# Fitting a minibinder to a DUF1797 family protein

The starting design is a 91-residue minibinder that lies along an exposed strand of its target, a DUF1797 family protein.

Target sequence: MSNNLNTLINKLQKALKVKGKVYCINRSQFYSDKHDCICTKYTVFTTYIDADGEKQKDSYYFDKALDVVQFLADLLRDDSS

Starting design: MKKFKKKELKKLEKKLKKYKEPVIKTFIIEGKKRKLKIYQSLEDEDKFIIIIEDLETGSLMIIEAYLPGVSPEEFNPEEYISDEITNFLKN

In silico complex, binder last:
């Protein structure tokens, strides 16, 4: 189940790369003592140089792989207009 | 005190067989010295597994990352690991 979503995320990311939009993704897993379980967090981010010449990082945070899929798909859809 | 389960670590070890030998570096992240093992996929040079070990406690964080155009030798945790995730390392 998660492998299918990770495959889709990878395909969407590569489609964005073909259109010149390069995004980095972290899928981070760690043990939470508070919740006594493995927690998973997703981050989608990109870096660029702003008008002042300073390096900037746009970051977007998600708890679920499906939200990452929706985010990337929306980016692809918006670019096609 | 609890860590990843043995079954989960075995899955990771099996997956890492499809990855290059890691680049191992030590960084100060959120005020603590941490050892990073940075694995680049043999099948997709943009895919990485990053294992972060807190050298004081032995606690692990495992990051599966997609980092186009990044060399493991030039890895910069400030750039390629999110601030939200590094803030969790404070615990």
């Amino acid at each position: 189940m998660s492998n299918n979503l990770n495959t889709l995320i990878n395909k969407l990311q590569k489609a964005l790369k073909v259109k010149g939009k390069v995004y980095c993704i972290n899928r981070s897993q760690f043990y939470s003592d508070k919740h006594d379980c493995i927690c998973t967090k997703y981050t989608v981010f990109t870096t660029y140089i702003d008008a002042d010449g300073e390096k900037q990082k746009d970051s977007y945070y998600f708890d679920k792989a499906l939200d990452v899929v929706q985010f990337l798909a929306d980016l692809l859809r918006d670019d096609s207009s | 005190m609890k860590k990843f389960k043995k079954k989960e670590l075995k899955k990771l070890e099996k997956k890492l067989k499809k990855y290059k030998e890691p680049v191992i570096k030590t960084f100060i992240i959120e005020g603590k010295k941490r050892k990073l093992k940075i694995y680049q996929s043999l099948e997709d040079e943009d895919k990485f597994i990053i294992i972060i070990e807190d050298l004081e406690t032995g606690s692990l964080m495992i990051i599966e990352a997609y980092l186009p155009g990044v060399s493991p030798e030039e890895f910069n945790p400030e750039e390629y690991i999110s601030d939200e995730i590094t803030n969790f390392l404070k615990n």

The binder's fourth strand pairs with the target's strand: binder Ile62, Glu64 and Tyr66 make backbone hydrogen bonds to target Gln29, Arg27 and Ile25. The binder's second helix rests on the neighbouring sheet, while its Asp44 and Asp46 form salt bridges with target Lys14 and Lys17.

All structures and outcomes here are model predictions, untested by experiment. Changes always refer to binder residues, and the partners they touch belong to the target.

## Design 1: p.Lys3Met, p.Glu8Leu and p.Phe88Met

Problem: Loop residue Lys3 grazes target Tyr31, Glu8 in the first helix grazes Ile38, and Phe88 in the second rests on Phe30. What happens with methionine, leucine and methionine in their places?

Solution: The result is a predicted loss. Met3 finds no steady partner, Leu8 only brushes the target, and Met88 leaves Phe30 for Lys41. Contacts around the binder's N-terminus also shift, so no single change can be blamed.

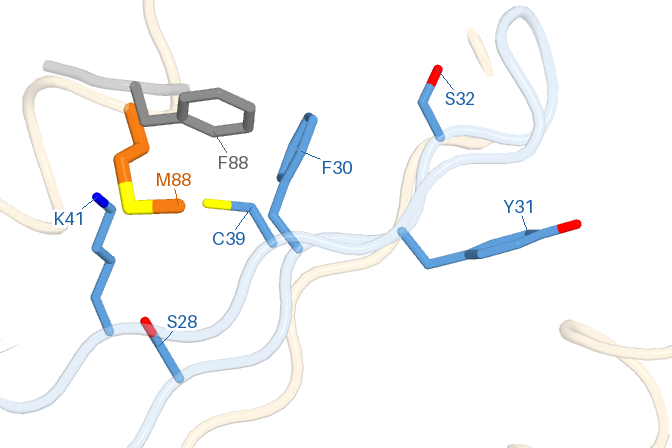
p.Phe88Met near target Phe30 and Lys41, with the old side chain gray, the new one orange and target residues blue. Here and below, any dashes link polar atoms that lie close in one sampled model; the text follows the consensus of the predictions, so the two can differ.

## Design 2: p.Phe4Met

Problem: Phe4, in the N-terminal loop, nestles against target Gln29, Phe30 and Ile38. Can methionine do its job?

Solution: A loss is predicted. Met4 only skims Ile38, suggesting that a flat ring covers this patch better than a flexible chain.

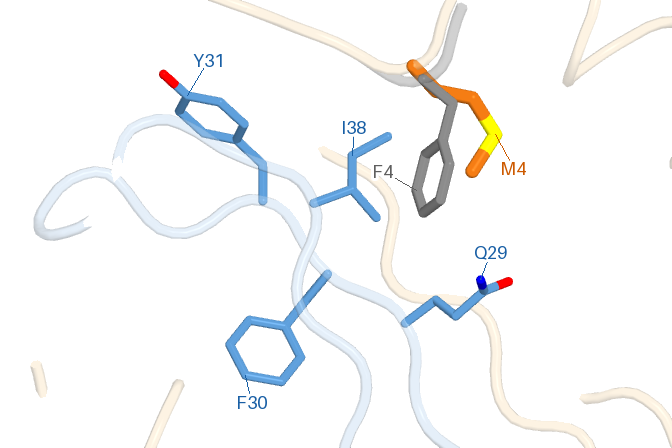
p.Phe4Met with target Gln29, Phe30, Tyr31 and Ile38.

## Design 3: p.Phe4Tyr, p.Glu64Leu and p.Ile81Arg

Problem: Phe4 covers the target's Phe30 patch, strand residue Glu64 forms a salt bridge with Arg27, and helix residue Ile81 brushes Asn26 and Lys57. How do tyrosine, leucine and arginine compare?

Solution: Together they bring a predicted loss. Tyr4 moves to Tyr31, Leu64 keeps the strand pairing without the salt bridge, and Arg81 makes a backbone hydrogen bond to Lys57. The vacated patch and the missing charge pair may both matter.

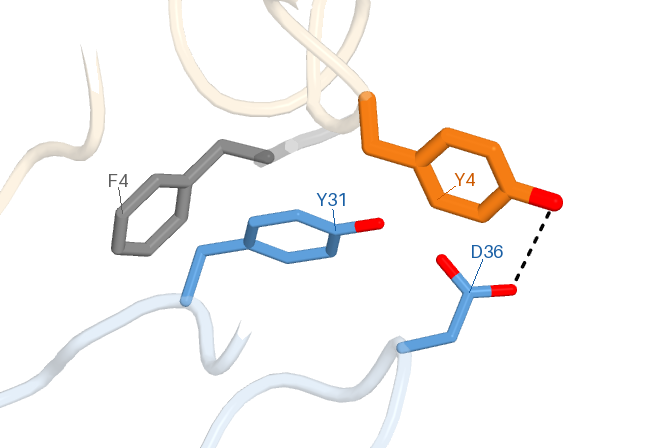
p.Phe4Tyr with target Tyr31 and Asp36, the old binder overlaid on the new pose.

## Design 4: p.Phe4Met, p.Leu67Tyr and p.Ile81Phe

Problem: Phe4 sits against target Phe30, Leu67 lies on Cys24 just beyond the paired strand, and Ile81 is at the interface's margin. What if the first becomes methionine and the others aromatic?

Solution: The prediction is essentially unchanged, so the starting design remains the best so far. Met4 loses steady contact, but Tyr67 adds packing against Asn26 and Phe45 and a hydrogen bond to Asn26. Phe81 stays peripheral. The new contacts may offset the cost at position 4.

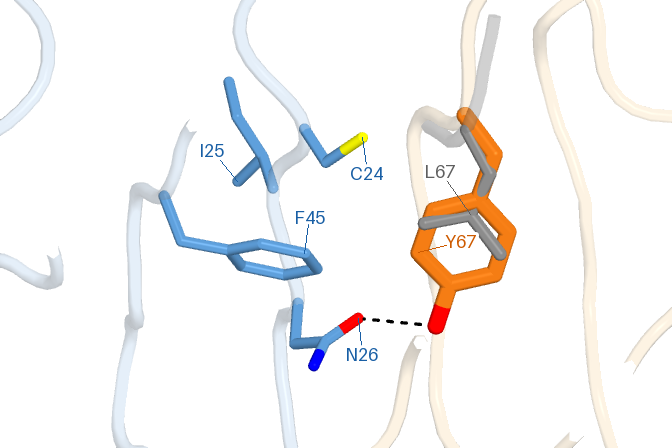
p.Leu67Tyr with target Cys24, Ile25, Asn26 and Phe45.

## Design 5: p.Ala65Glu

Problem: Ala65, in the paired strand, lightly touches target Ile25 and Asn26. What does a longer, charged side chain do here?

Solution: It produces a predicted loss. Glu65 hydrogen-bonds to Asn26, but binder Ile63 and Tyr80 lose their contacts with that residue. The newcomer probably crowds its neighbours.

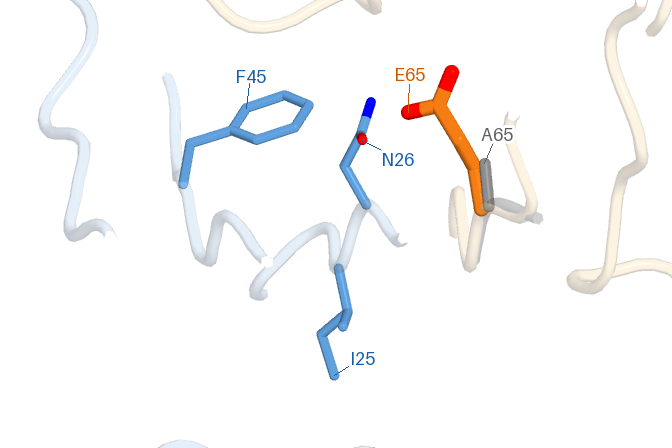
p.Ala65Glu with target Ile25, Asn26 and Phe45.

## Design 6: p.Tyr80Phe

Problem: Tyr80, in the second helix, makes a backbone hydrogen bond to target Asn26. Does its hydroxyl group matter?

Solution: Removing it gives a predicted gain, making this the best design so far. Phe80 keeps the backbone bond and settles against target Phe45, probably because a wholly nonpolar ring suits that neighbour. The helix's contacts rearrange too: binder Ser82 lets go of Asn26 and Thr43, while Asp83 reaches Thr43 and forms a salt bridge with Lys57.

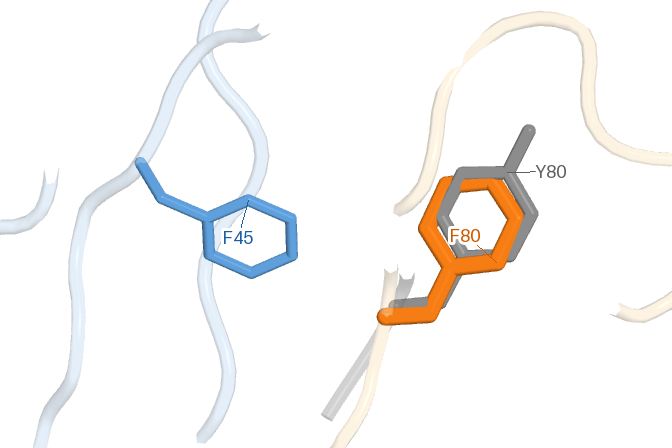
p.Tyr80Phe beside target Phe45.

## Design 7: p.Glu84Tyr

Problem: With Phe80 in place, helix residue Glu84 hydrogen-bonds to target Asn26 and Thr43 and lies against Ser28. How does an aromatic ring fare there?

Solution: The model predicts a loss. Tyr84 leans on Lys41 and Tyr61 instead, and binder Asp83 loses its hydrogen bonds to Ser59 and Tyr61. The added packing apparently cannot replace this polar network.

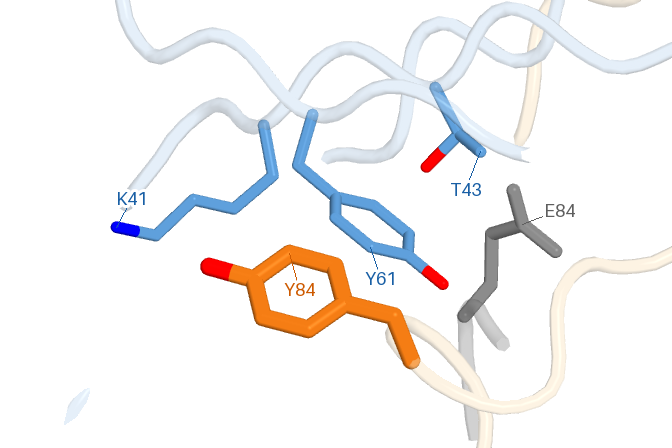
p.Glu84Tyr with target Lys41, Thr43 and Tyr61, the old binder overlaid on the new pose.

## Design 8: p.Ile62Val, p.Ala65Asn and p.Glu79Asp

Problem: Ile62 pairs with target Gln29, Ala65 grazes Asn26, and helix residue Glu79 has a salt bridge to Lys55 and a backbone bond to Lys57. What follows from valine, asparagine and aspartate here?

Solution: A large predicted loss follows. Val62 preserves the pairing and Asn65 hydrogen-bonds to Asn26, but Asp79 loses the links to both lysines. Shorter reach at 79 and crowding at 65 are plausible causes.

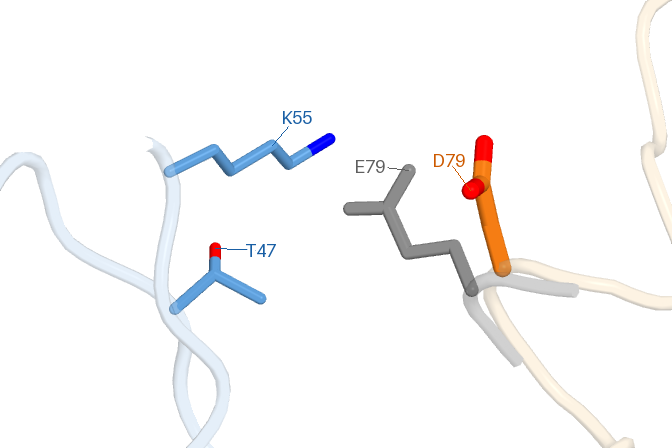
p.Glu79Asp with target Thr47 and Lys55.

## Design 9: p.Glu79Asp, p.Ile81Glu and p.Glu84Asn

Problem: Along the second helix, Glu79 holds target Lys55 and Lys57, Ile81 brushes Asn26, and Glu84 bonds to Asn26 and Thr43. How does this new arrangement of polar groups perform?

Solution: The predicted loss is large. Glu81 engages Lys57, Ser59 and Tyr61, and Asn84 bonds to Ser28 and Thr43. However, Asp79 releases the lysines, binder Asp83 loses its salt bridge, and Phe80 loses its bond to Asn26. The new contacts seem to displace more useful ones.

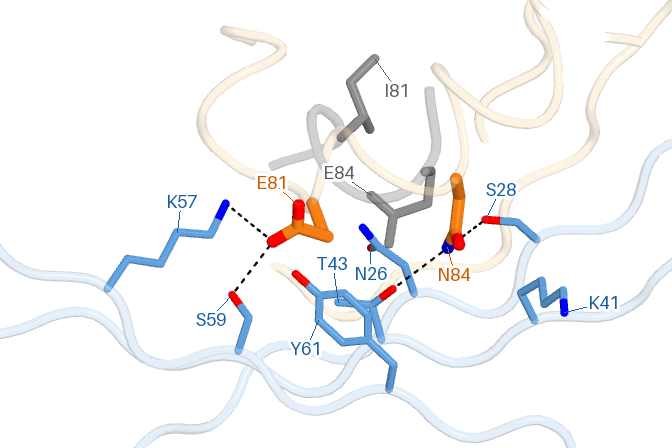
p.Glu84Asn and p.Ile81Glu with target Asn26, Ser28, Thr43, Lys57, Ser59 and Tyr61.

## Design 10: p.Lys2Glu, p.Glu64Asp and p.Tyr66Asp

Problem: Loop residue Lys2 touches target Tyr31 and Asp36. In the strand, Glu64 pairs with Arg27 and Tyr66 rests on Gln13. What do these acidic replacements do?

Solution: They bring no clear predicted gain or loss. Glu2 disengages, Asp64 keeps the salt bridge, and Asp66 hydrogen-bonds to Gln13. The backbone pairing survives, which may explain the tolerance.

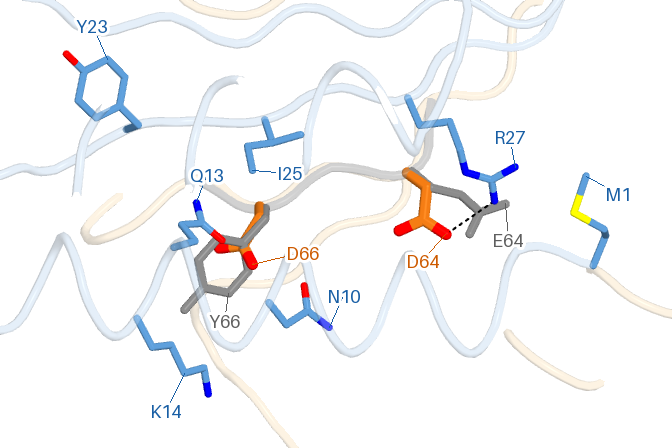
p.Tyr66Asp and p.Glu64Asp with target Asn10, Gln13, Ile25 and Arg27.

## Design 11: p.Phe88Met

Problem: Phe88 lies against target Phe30. What does methionine do as the only change to the Phe80 design?

Solution: This time there is a predicted gain, and Met88 joins the best design so far. It stays on Phe30, so the contacts alone do not explain the improvement, though a flexible chain may fit that ring more comfortably. Design 1 shows how differently the same change can sit in other company.

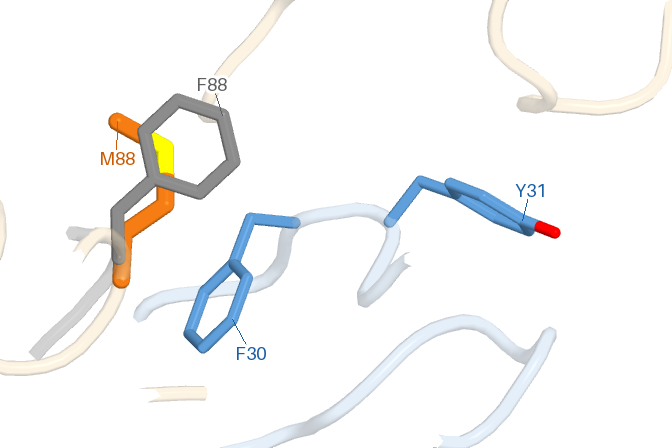
p.Phe88Met with target Phe30 and Tyr31.

## Design 12: p.Leu67Phe, p.Glu79Asp and p.Asp83Glu

Problem: Leu67 touches target Cys24 and Phe45, Glu79 lies along Thr47 and Lys55, and Asp83 sits against Thr43 and Tyr61. What comes of a ring at 67 and swapping the acids' lengths?

Solution: The combination is a predicted loss. Phe67 adds contact with Asn26. Both acids keep their salt bridges and hydrogen bonds but give up their earlier packing, so the helix may fit less snugly.

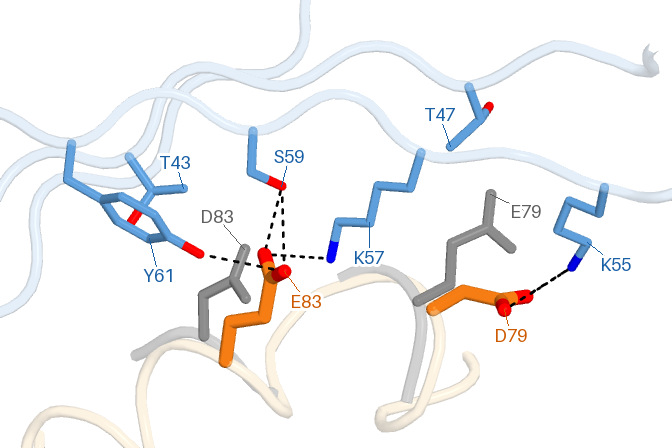
p.Asp83Glu and p.Glu79Asp with target Thr43, Thr47, Lys55, Lys57 and Tyr61.

## Design 13: p.Glu8Asp, p.Tyr66Gln and p.Asn87Ile

Problem: Glu8 has no steady partner, Tyr66 rests on target Gln13 and Lys14, and helix residue Asn87 skims Phe30, Thr43 and Tyr61. How do aspartate, glutamine and isoleucine fit?

Solution: They yield a predicted gain, and all three carry forward. Ile87 nestles among Phe30, Lys41 and Tyr61. Gln66 keeps the strand pairing and touches Asn10, binder Asp46 gains a salt bridge to Lys14, and Asp8 has no lasting contact. Nonpolar packing at 87 is an appealing explanation, but no design isolates it.

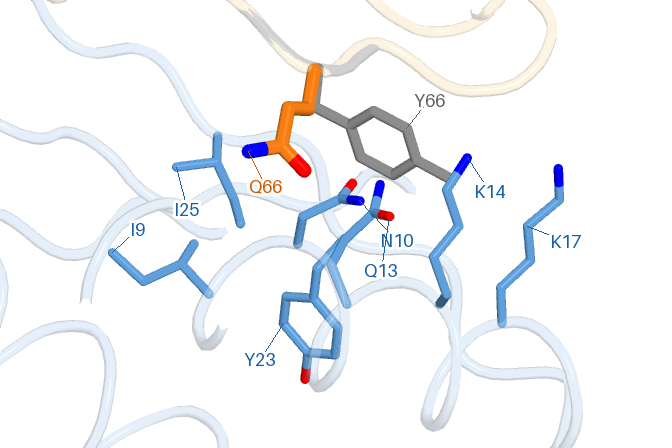
p.Tyr66Gln with target Asn10, Gln13, Lys14 and Ile25.

## Design 14: p.Met88Val

Problem: Met88 rests on target Phe30. Will the shorter valine serve?

Solution: The swap registers as a predicted loss. Val88 still touches Phe30, so the contacts give no clear reason. Valine branches next to the backbone, which generally suits helices poorly.

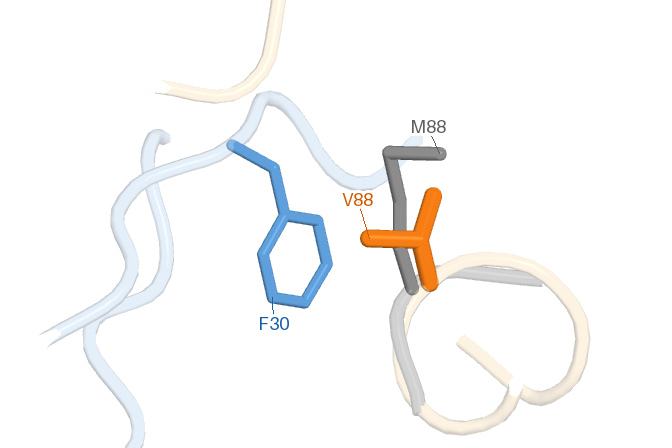
p.Met88Val beside target Phe30.

## Design 15: p.Phe4Met, p.Ile62Met and p.Phe80Pro

Problem: Phe4 covers the target's Phe30 patch, Ile62 pairs with Gln29, and Phe80 engages Asn26 and Phe45. What happens with two methionines and a proline?

Solution: A large loss is predicted, and the model cannot place the binder reliably. Proline removes the ring facing Phe45 and could distort the helix, while methionine at 4 has already proved costly alone.

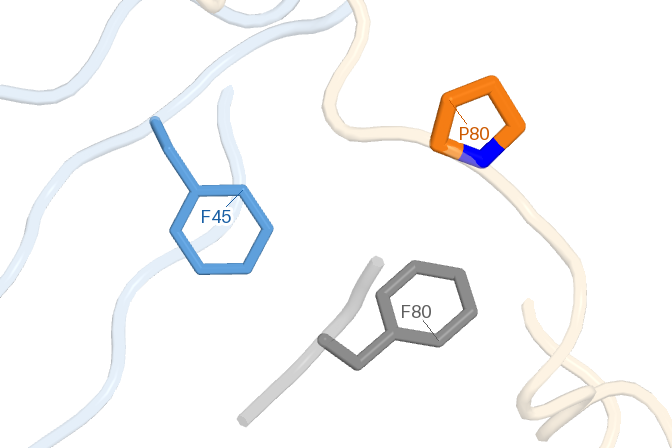
p.Phe80Pro near target Phe45, the variant overlaid on the earlier design's pose.

## Design 16: p.Ala65Glu

Problem: Ala65 still only brushes target Ile25 and Asn26. How does glutamate fare in the current background?

Solution: Here the predicted loss is large, with no dependable pose to inspect. As in design 5, a tight space may be rejecting a bigger polar group.

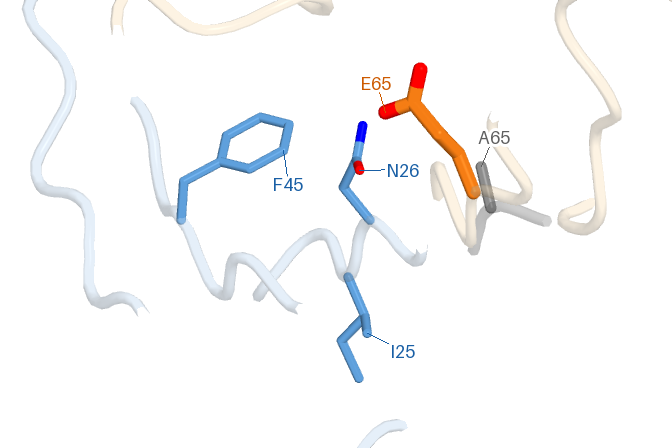
p.Ala65Glu with target Ile25, Asn26 and Phe45.

## Design 17: p.Met88Ile

Problem: Met88 contacts target Phe30. Is isoleucine, similar in size, equivalent?

Solution: It brings a large predicted loss. Ile88 still meets Phe30, and the contacts do not account for the drop. Isoleucine shares valine's early branch, hinting that shape matters here beyond hydrophobicity.

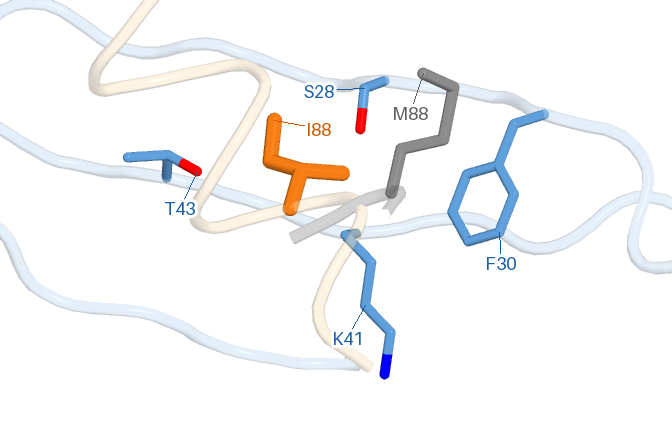
p.Met88Ile with target Ser28, Phe30, Lys41 and Thr43, the old binder overlaid on the new pose.

## Design 18: p.Phe4His, p.Gln66Leu and p.Asn91Gln

Problem: Phe4 touches target Gln29, Phe30 and Ile38, Gln66 touches Asn10, and the terminal Asn91 meets Phe30 and Ser32. What do histidine, leucine and glutamine offer?

Solution: The prediction holds about level, and none is kept. His4 retains Gln29 and Ile38 but loses Phe30. Leu66 adds packing on Gln13 and Ile25, and Gln91 adds a backbone bond to Lys34. These effects may cancel.

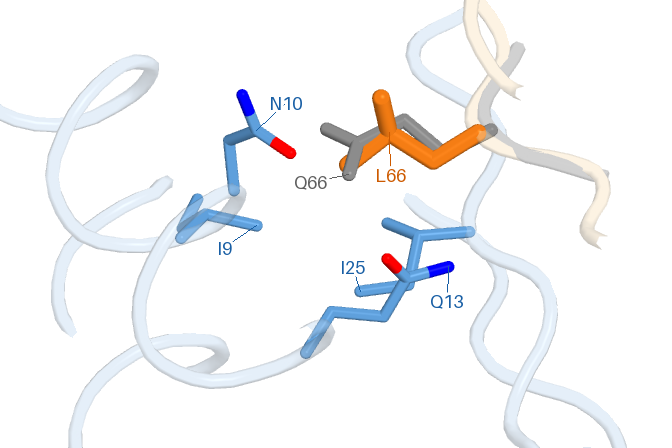
p.Gln66Leu with target Ile9, Asn10, Gln13 and Ile25.

## Design 19: p.Glu64Asp

Problem: Glu64 holds target Arg27 through both backbone and side chain. Does the acid's length matter?

Solution: No appreciable gain or loss is predicted, and Glu64 stays. Asp64 preserves both interactions, suggesting that Arg27 can accommodate either length.

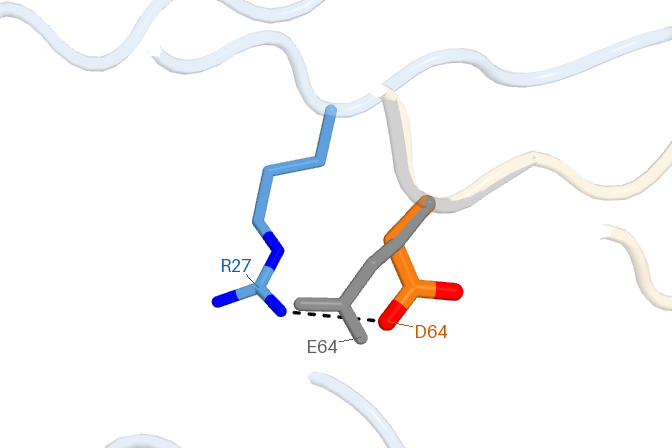
p.Glu64Asp beside target Arg27.

## The resulting design

Design 13 is the best overall, carrying p.Glu8Asp, p.Tyr66Gln, p.Tyr80Phe, p.Asn87Ile and p.Phe88Met. It shows a large predicted gain over the start, with a confidently modelled interface.

Final sequence: MKKFKKKDLKKLEKKLKKYKEPVIKTFIIEGKKRKLKIYQSLEDEDKFIIIIEDLETGSLMIIEAQLPGVSPEEFNPEEFISDEITIMLKN

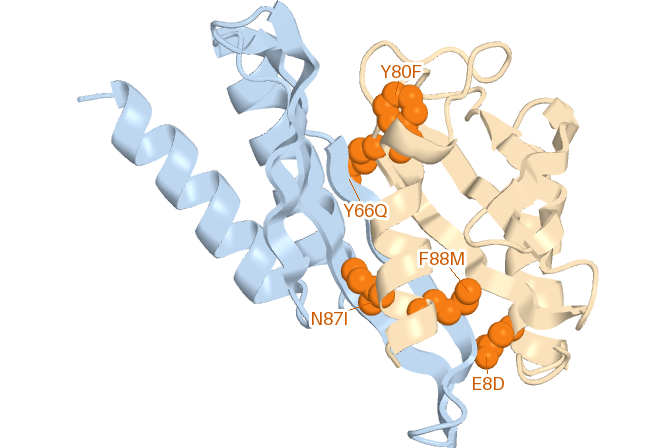
The whole complex, with the target pale blue, the binder pale orange and side chains that differ from the start as orange spheres.

## What this target wants from a binder

The predictions favor a strand that pairs with target Ile25, Arg27 and Gln29 through binder positions 66, 64 and 62. Position 64 accepts either acid opposite Arg27, and 66 appears tolerant of varied side chains. Position 65 does best as alanine, despite the hydrogen bond that larger polar residues can offer.

They also favor nonpolar cover for the target's exposed rings: binder Phe80 against Phe45, and Phe4 and Met88 around Phe30. Ile87 joins that cluster, though its own contribution is uncertain.

Acids complete the modelled interface. Binder Asp44 and Asp46 face target Lys14 and Lys17, Glu79 reaches Lys55, Asp83 meets Lys57, and Glu84 bonds to Asn26 and Thr43.

The predictions argue against methionine at 4, glutamate at 65, tyrosine at 84, and valine or isoleucine at 88. Aspartate at 79 and proline at 80 also warrant caution, although both appear only alongside other changes.